The target is an HMA domain-containing protein from Actinomycetes, possibly just one domain of it: MRQQLFKVEGMSCGHCEAAVREEVSKIPGITTISVSAKEGSLQVDDDGTVEAKDIIAAVDEAGYDATLVN

The starting design is a helical minibinder of 88 residues: SREEEELRERVREQASLWRQRFRPVLAEIMRAPGSEEEGFLARPRINREMRAILYALLRSGEEGAIAGRMAELRREAEEIVAAARAAR

In silico complex, binder last:
Amino acid sequence: MRQQLFKVEGMSCGHCEAAVREEVSKIPGITTISVSAKEGSLQVDDDGTVEAKDIIAAVDEAGYDATLVN
Amino acid sequence: SREEEELRERVREQASLWRQRFRPVLAEIMRAPGSEEEGFLARPRINREMRAILYALLRSGEEGAIAGRMAELRREAEEIVAAARAAR
Repeated sequence: MRQQLFKVEGMSCGHCEAAVREEVSKIPGITTISVSAKEGSLQVDDDGTVEAKDIIAAVDEAGYDATLVN
Repeated sequence: SREEEELRERVREQASLWRQRFRPVLAEIMRAPGSEEEGFLARPRINREMRAILYALLRSGEEGAIAGRMAELRREAEEIVAAARAAR
């Protein structure tokens, strides 16, 4: 199990959180999604098979910009 | 391929910049009375079209045409706002 944290630009409301959650949830291997528009953050737990680039692509599909934090 | 990855990154960077420029008109869509659902549907459509424009023109090397195509897309977004305001 792996936890990945992202900074997300452009989120300003609860609707933004729902859009990001929906796109990220489509990725096989995701176990937990925690998104906060207030903090501009996305935390994802996965089964070890999900690459950060795939999460970034899902956030981009929702219309926002993610950067891996480490 | 590395060429595809580089193109994808260029598109992502440019889309981020253009999303900043569209932010005022997208905010008007979200605030228009009686258009909340249209606003949520319009944002992902505009984002997809923006990326499609960027993919096509950056791949073909026609960067000079981007601004004109984005102006057309922005007018479409402004028409959505105008339609929402006319609905009262």

The site on the target includes His15, Cys16, Ala19, Ala57, Asp60, Glu61 and Ala62 in helices, Glu9 and Asp65 in strands, and Gly10, Ser12, Cys13, Gly63 and Tyr64 in loops. All structures and outcomes here are computed predictions, unverified by experiment. Each step mutates the parent, meaning the best design so far. Our first parent cannot be placed reliably on the target.

Say we engineer Arg12→Asn/Arg19→Ser into the binder's first helix. Gain, loss, or no real change in predicted binding?

Result: A predicted loss. Two long, positive side chains become short and neutral. Neither design has a dependable pose, so contacts cannot explain the difference.

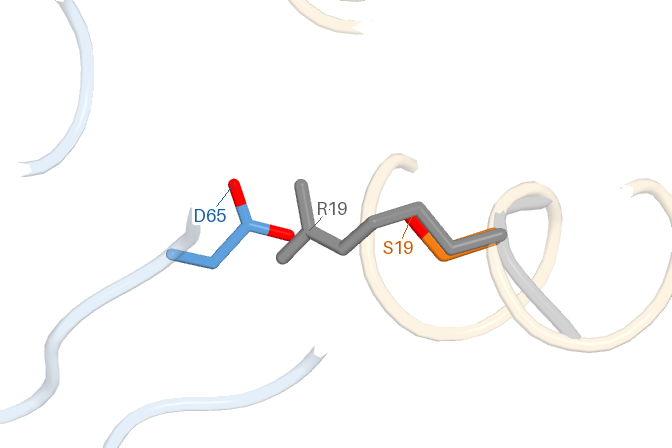
Arg19→Ser near target Asp65, with the old binder laid onto the new pose, the old side chain gray, the new one orange and the target blue. In every panel, a dashed line is a polar contact in that particular model; only those that persist from model to model count as bonds in the text.

Does Ser16→Glu/Arg19→Leu, in the same helix, reduce modelled binding?

Result: Yes, the model says it does. Both mutations make the binder more negative, which may suit an acidic site poorly, though there is still no trustworthy pose to check.

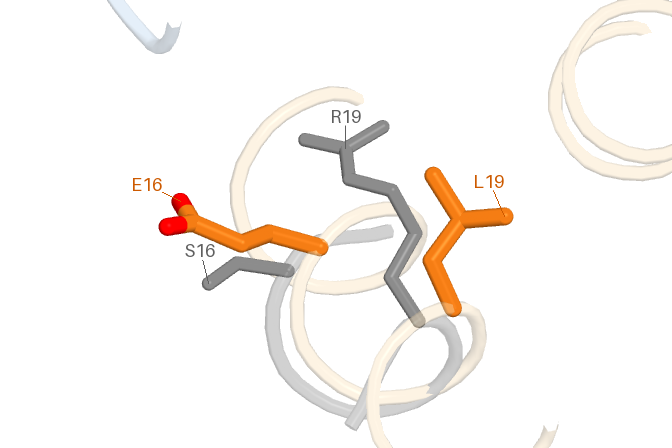
Ser16→Glu/Arg19→Leu, with the old binder laid onto the new pose and no target residue close enough to draw.

What happens to predicted binding with Ala27→Glu/Arg51→Lys, in the first and second helices?

Result: It likely goes up, and this variant becomes the parent. A clear pose emerges, in which binder Lys51 forms salt bridges with target Asp60 and Glu61, while binder Glu27 makes no lasting contact. The lysine is the tempting explanation, but the mutations arrive together and neither can take sole credit.

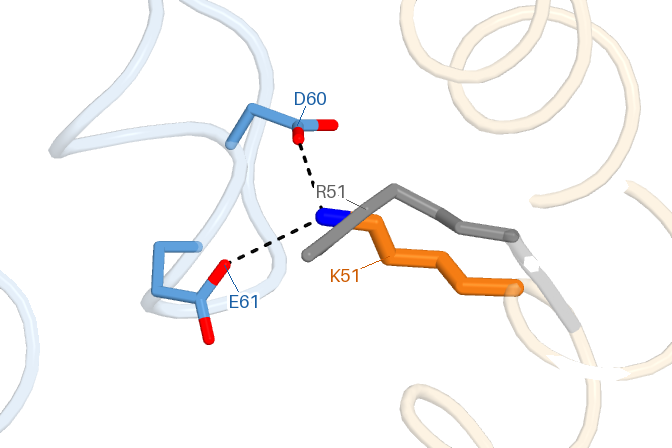
Arg51→Lys beside target Asp60 and Glu61.

If Arg19→Lys/Arg43→Ala were adopted, would it be worth keeping?

Result: No, predicted binding declines sharply. In the parent, Arg19 pairs with target Asp60 and Asp65 and hydrogen-bonds to the backbone of Gly63 and Tyr64. Binder Arg43, on the second helix, also bonds to that glycine and rests against the tyrosine. The variant has no reliable pose, plausibly because lysine keeps the charge without arginine's spread of hydrogen-bond donors, and alanine offers neither.

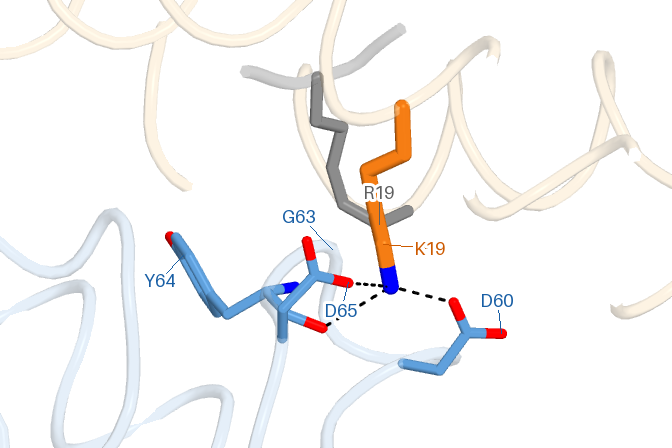
Arg19→Lys with target Asp60, Gly63, Tyr64 and Asp65.

Say we put Asn47→Tyr into the second helix. Should we expect a gain, a loss, or no real change?

Result: A predicted loss. The parent's asparagine only grazes target Asp60, Glu61 and Gly63, yet with tyrosine the pose becomes uncertain. Perhaps the large ring fits poorly here.

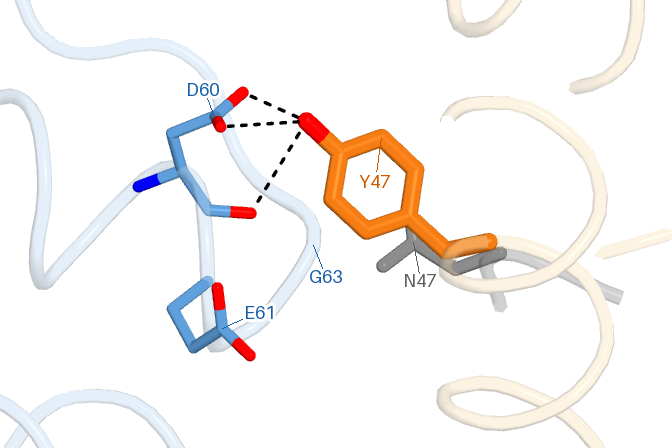
Asn47→Tyr near target Asp60, Glu61 and Gly63.

Does Asn47→Thr reduce predicted binding to the target?

Result: Yes, it likely reduces it. The pose is again unresolved, and since threonine is small, bulk alone cannot explain both steps. Shape or the placement of polar atoms may matter, but the parent's faint contacts do not settle it.

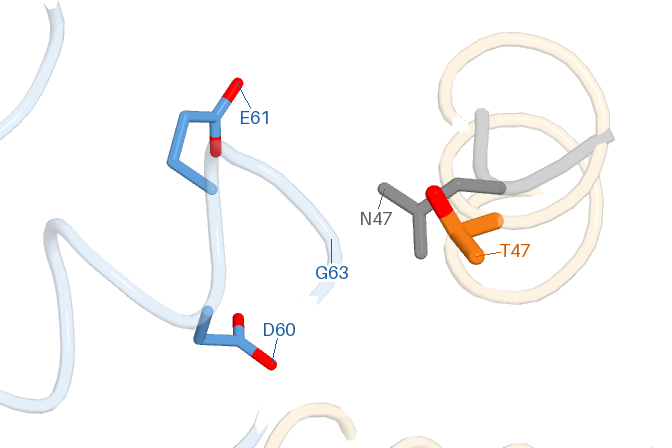
Asn47→Thr near target Asp60, Glu61 and Gly63.

What happens to modelled binding in the Arg19→Val/Arg43→Trp variant?

Result: It likely goes far down. The binder gives up both arginines that hold the backbone at target Gly63, and no convincing pose remains. Hydrophobic replacements presumably cannot rebuild that polar network, although we cannot divide the blame between them.

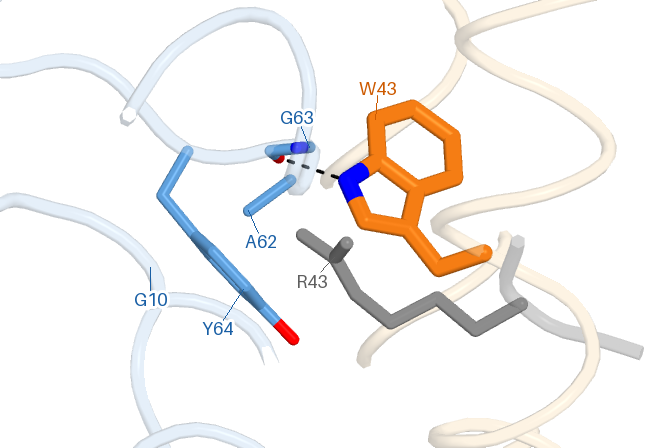
Arg43→Trp with target Gly10, Ala62, Gly63 and Tyr64.

Would Arg12→Tyr, in the first helix, be worth keeping?

Result: No, computed binding falls steeply. Binder Arg12 lies against target Ala57 and Asp60, and with tyrosine the model loses track of where the binder sits. A flexible, positive chain probably suits this acidic edge better than a rigid, neutral ring.

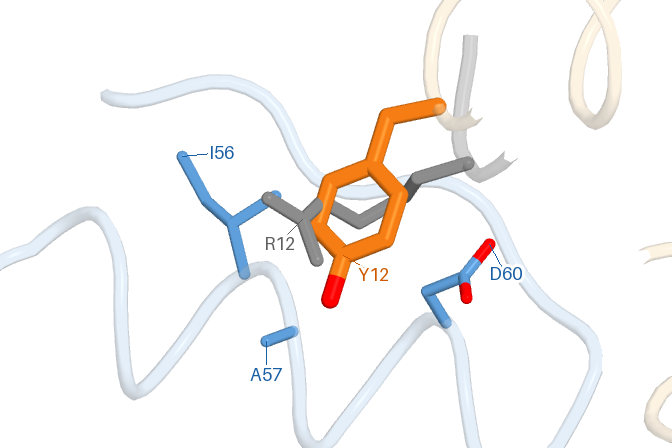
Arg12→Tyr with target Ile56, Ala57 and Asp60.

Say we introduce Lys51→Thr. Gain, loss, or no real change in the prediction?

Result: A large predicted loss. Threonine is short and uncharged, so it cannot replace the salt bridges to target Asp60 and Glu61, and the pose becomes unreliable. This single mutation suggests that binder position 51 needs reach and positive charge.

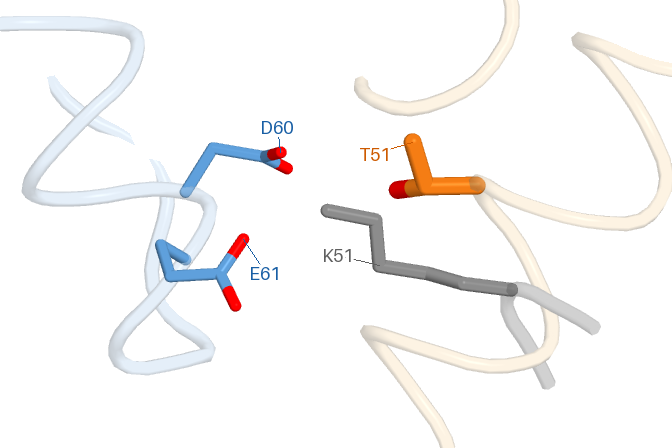
Lys51→Thr beside target Asp60 and Glu61.

Does Ala15→Leu, in the first helix, reduce computed binding?

Result: Yes, and the predicted drop is large. Binder Ala15 just brushes target Asp60, and leucine leaves no well-defined complex. A light contact may mark a tight space with little room to grow.

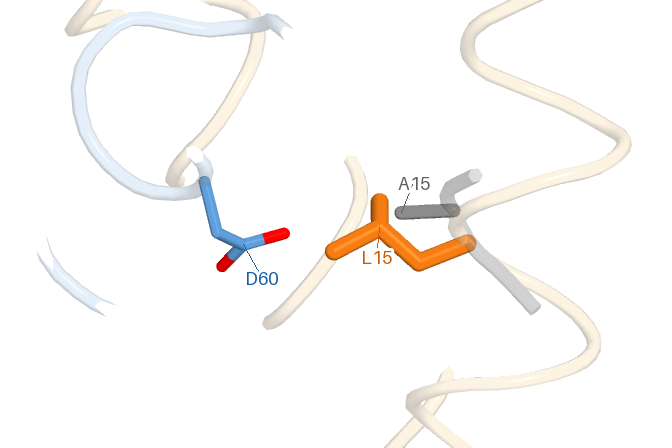
Ala15→Leu beside target Asp60.

What happens to predicted binding with Ala15→Tyr?

Result: It likely drops a long way, again without a dependable pose. An aliphatic and an aromatic replacement fare alike, which suggests that alanine's small size is what suits the spot next to target Asp60.

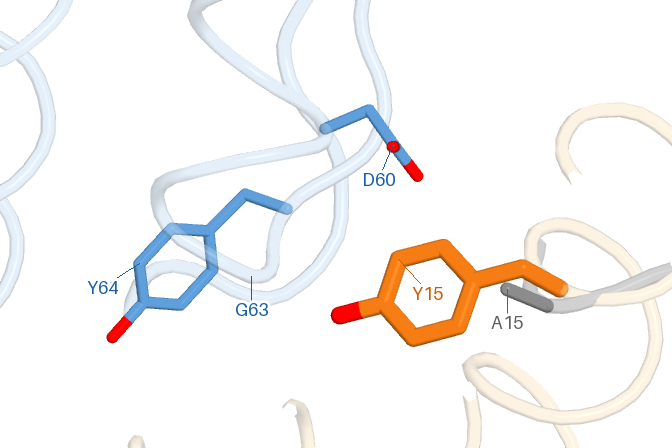
Ala15→Tyr laid onto the parent's pose, with target Asp60, Gly63 and Tyr64.

If Pro44→Phe/Glu79→Arg, in the second and third helices, were adopted, would it be worth keeping?

Result: Yes, predicted binding improves greatly, and this is the new parent. Neither position touches the target steadily, before or after. Elsewhere, binder Glu37 now meets target His15, and binder Phe40 settles against target Cys16 and Ala19, while binder Arg19 gives up its hydrogen bond to target Gly63. Proline disrupts helical hydrogen bonding, so replacing it may let the second helix seat better. That remains an inference, since neither mutation is tested alone.

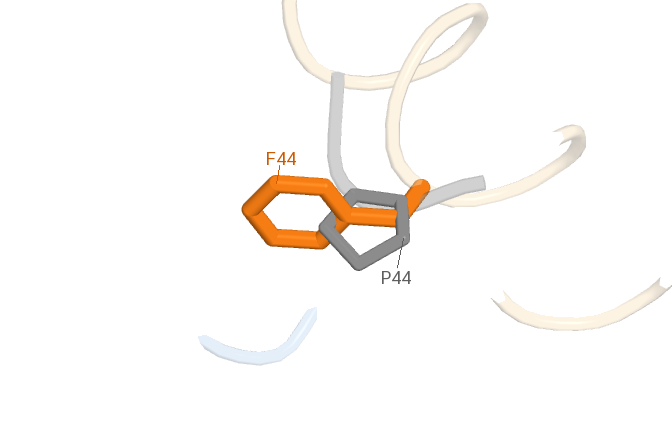
Pro44→Phe, with no target residue close enough to draw.

Say we engineer Arg43→Ile/Lys51→Arg into this parent. Gain, loss, or no real change in modelled binding?

Result: A large predicted loss. Binder Arg51 keeps the salt bridges to target Asp60 and Glu61, but binder Ile43 loses hold of target Gly63 and Tyr64. The first helix's contacts also shift: its Arg8 picks up target Asp54 and Ala57, and its Arg12 trades target Ala57 for Ile56. The contacts point to position 43 as the cost, though arginine at 51 may contribute, as it was also on the losing side of the third step.

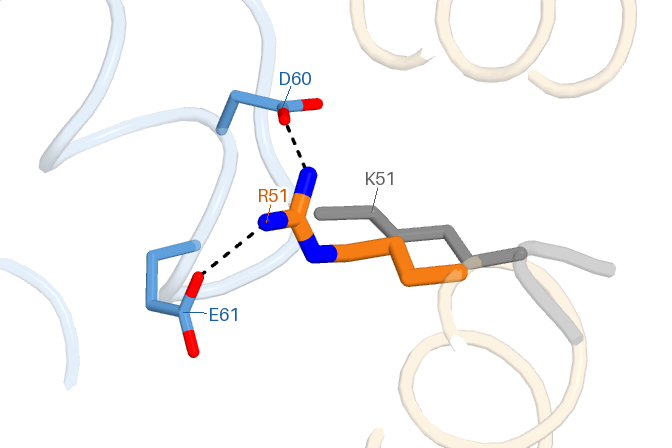
Lys51→Arg beside target Asp60 and Glu61.

Does Glu62→Arg, in a binder loop, reduce predicted binding?

Result: No, modelled binding roughly holds, and the parent stays. Neither side chain engages the target steadily, which probably explains why even a charge reversal matters so little.

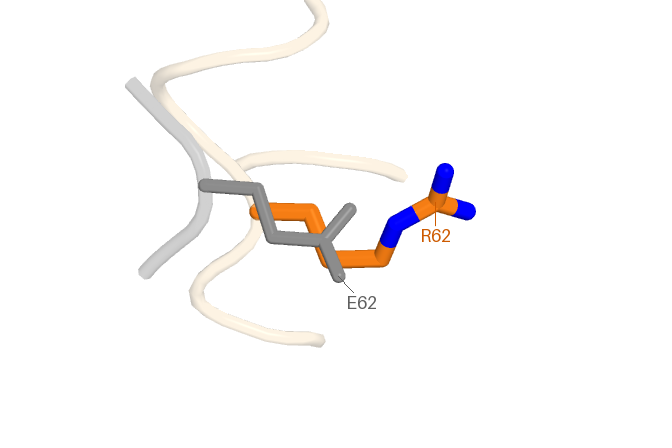
Glu62→Arg, with no target residue close enough to draw.

What happens to computed binding with Phe40→Met, in the second helix?

Result: It likely falls a great deal. The phenylalanine covers target His15, Cys16 and Ala19, whereas methionine retains only His15. Both are hydrophobic, so this patch appears to favor the breadth and rigidity of a ring.

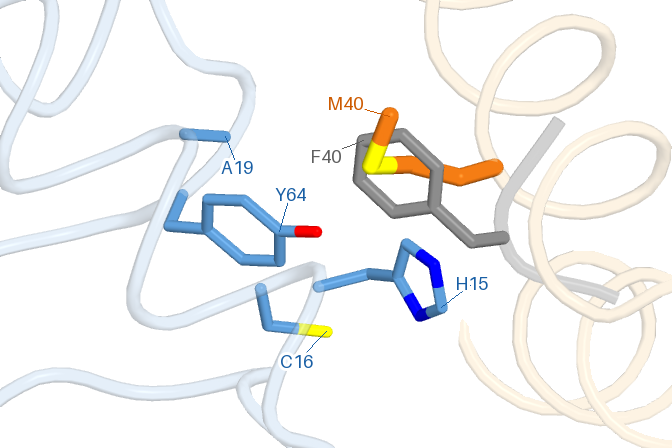
Phe40→Met with target His15, Cys16, Ala19 and Tyr64.

Would Arg43→Lys/Lys51→Thr be worth adopting?

Result: No, predicted binding declines heavily, and the pose is no longer clear. The pair alters the binder's grip on target Gly63 and Tyr64 and removes salt bridges to Asp60 and Glu61. Threonine at 51 was already costly alone, so we cannot tell whether lysine would serve at 43.

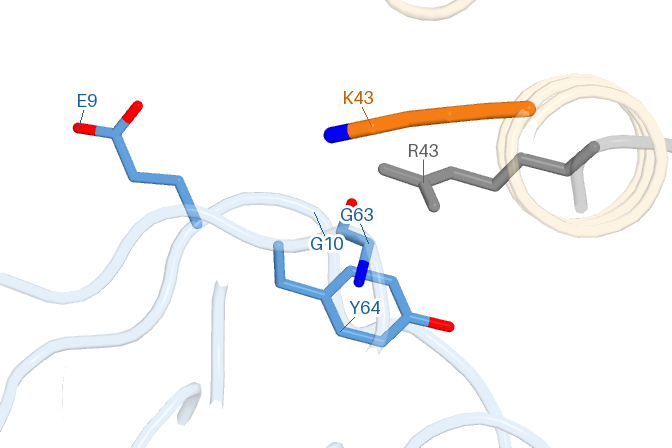
Arg43→Lys with target Glu9, Gly10, Gly63 and Tyr64.

Say we build Arg12→Met/Arg19→Leu into the binder. Does the model give a gain, a loss, or no real change?

Result: A large predicted loss, with no settled pose. Both replacements offer nonpolar surface but remove positive charge beside target Asp60. Leucine also cannot pair with target Asp65 or donate a side-chain hydrogen bond to the Tyr64 backbone. Packing alone seems insufficient here.

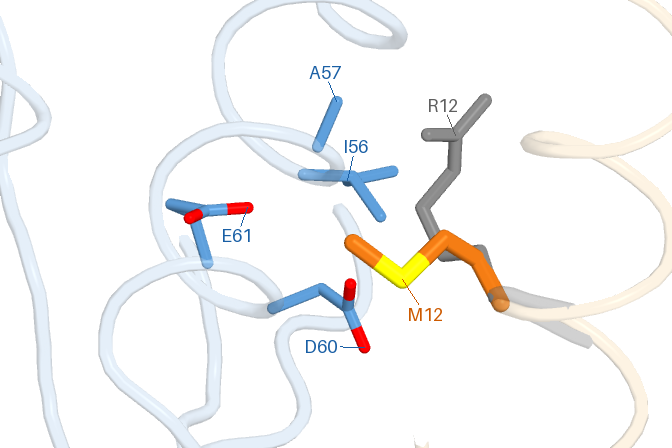
Arg12→Met laid onto the parent's pose, with target Ile56, Ala57, Asp60 and Glu61.

Does Asn47→His reduce modelled binding to the target?

Result: No, it is predicted to increase it, and the variant becomes the parent. Where asparagine only skims target Gly63, histidine hydrogen-bonds to the backbone of target Glu61 and nestles against Ala62 and Gly63. Binder Arg19 also gains packing against target Tyr64. A compact polar ring may offer a fit that tyrosine and threonine could not, although those were tried in an earlier parent.

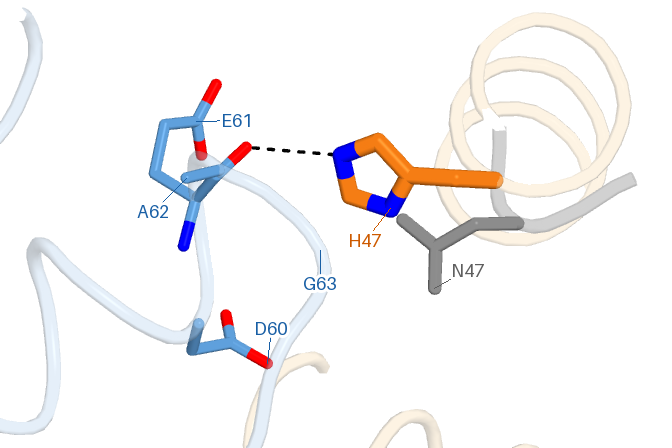
Asn47→His with target Asp60, Glu61, Ala62 and Gly63.

What happens to predicted binding in the Arg19→Asn variant?

Result: It likely goes down sharply, and the binder can no longer be placed with confidence. Asparagine is polar, but presumably lacks the length and charge to span target Asp60 and Asp65 while holding the Tyr64 backbone. This step isolates what the paired mutations suggested about binder Arg19.

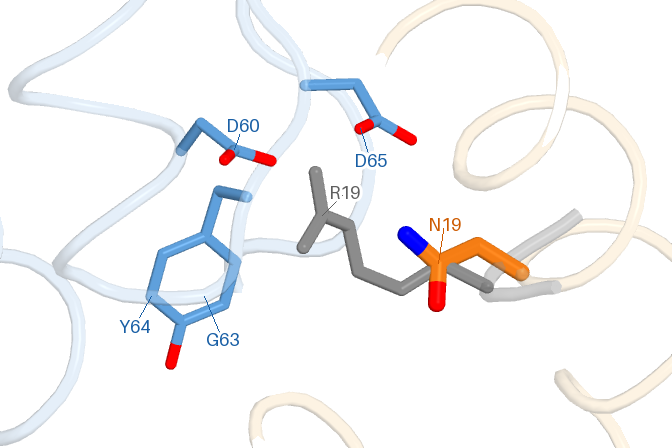
Arg19→Asn with target Asp60, Gly63, Tyr64 and Asp65.

The best design carries Ala27→Glu/Pro44→Phe/Asn47→His/Arg51→Lys/Glu79→Arg. It has a confidently modelled interface and is predicted to bind far better than the start. Its sequence is: SREEEELRERVREQASLWRQRFRPVLEEIMRAPGSEEEGFLARFRIHREMKAILYALLRSGEEGAIAGRMAELRREAERIVAAARAAR

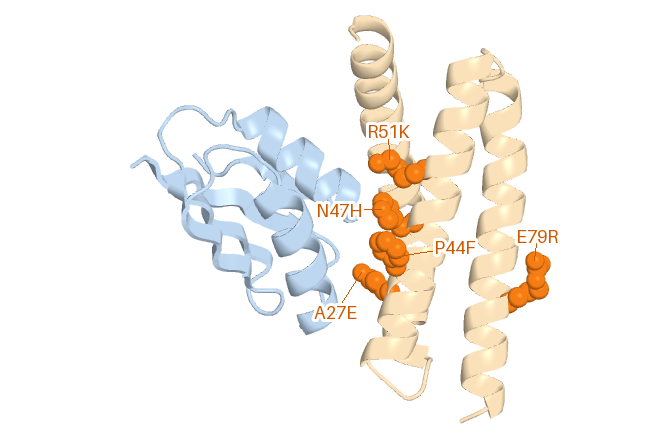
The whole final complex, with the target pale blue, the binder pale orange and the side chains that differ from the start as orange spheres.

So what does this target want from a binder? The predictions favor long, positive side chains facing its acids. Binder Arg19 bridges target Asp60 and Asp65, binder Lys51 pairs with target Asp60 and Glu61, and binder Arg12 lies along target Ala57 and Asp60. The binder's Arg23, Arg48 and Ser16 add polar links to target Glu9, Glu61 and Asp65 respectively, though none is tested alone.

Around the target's Gly63 loop, the model favors side chains that both pack and hydrogen-bond to backbone: histidine at binder position 47 and, judging only from paired mutations, arginine at 43. At target His15, Cys16 and Ala19 it prefers the ring of binder Phe40, with binder Glu36 and Glu37 resting nearby on target Cys13 and His15.

The predictions argue against shortening or neutralizing binder residues 12, 19 and 51, enlarging Ala15, putting methionine at 40, or using tyrosine or threonine at 47. They also favor keeping Phe44 and Arg79 together, a pair that improves the modelled interface without steadily touching the target.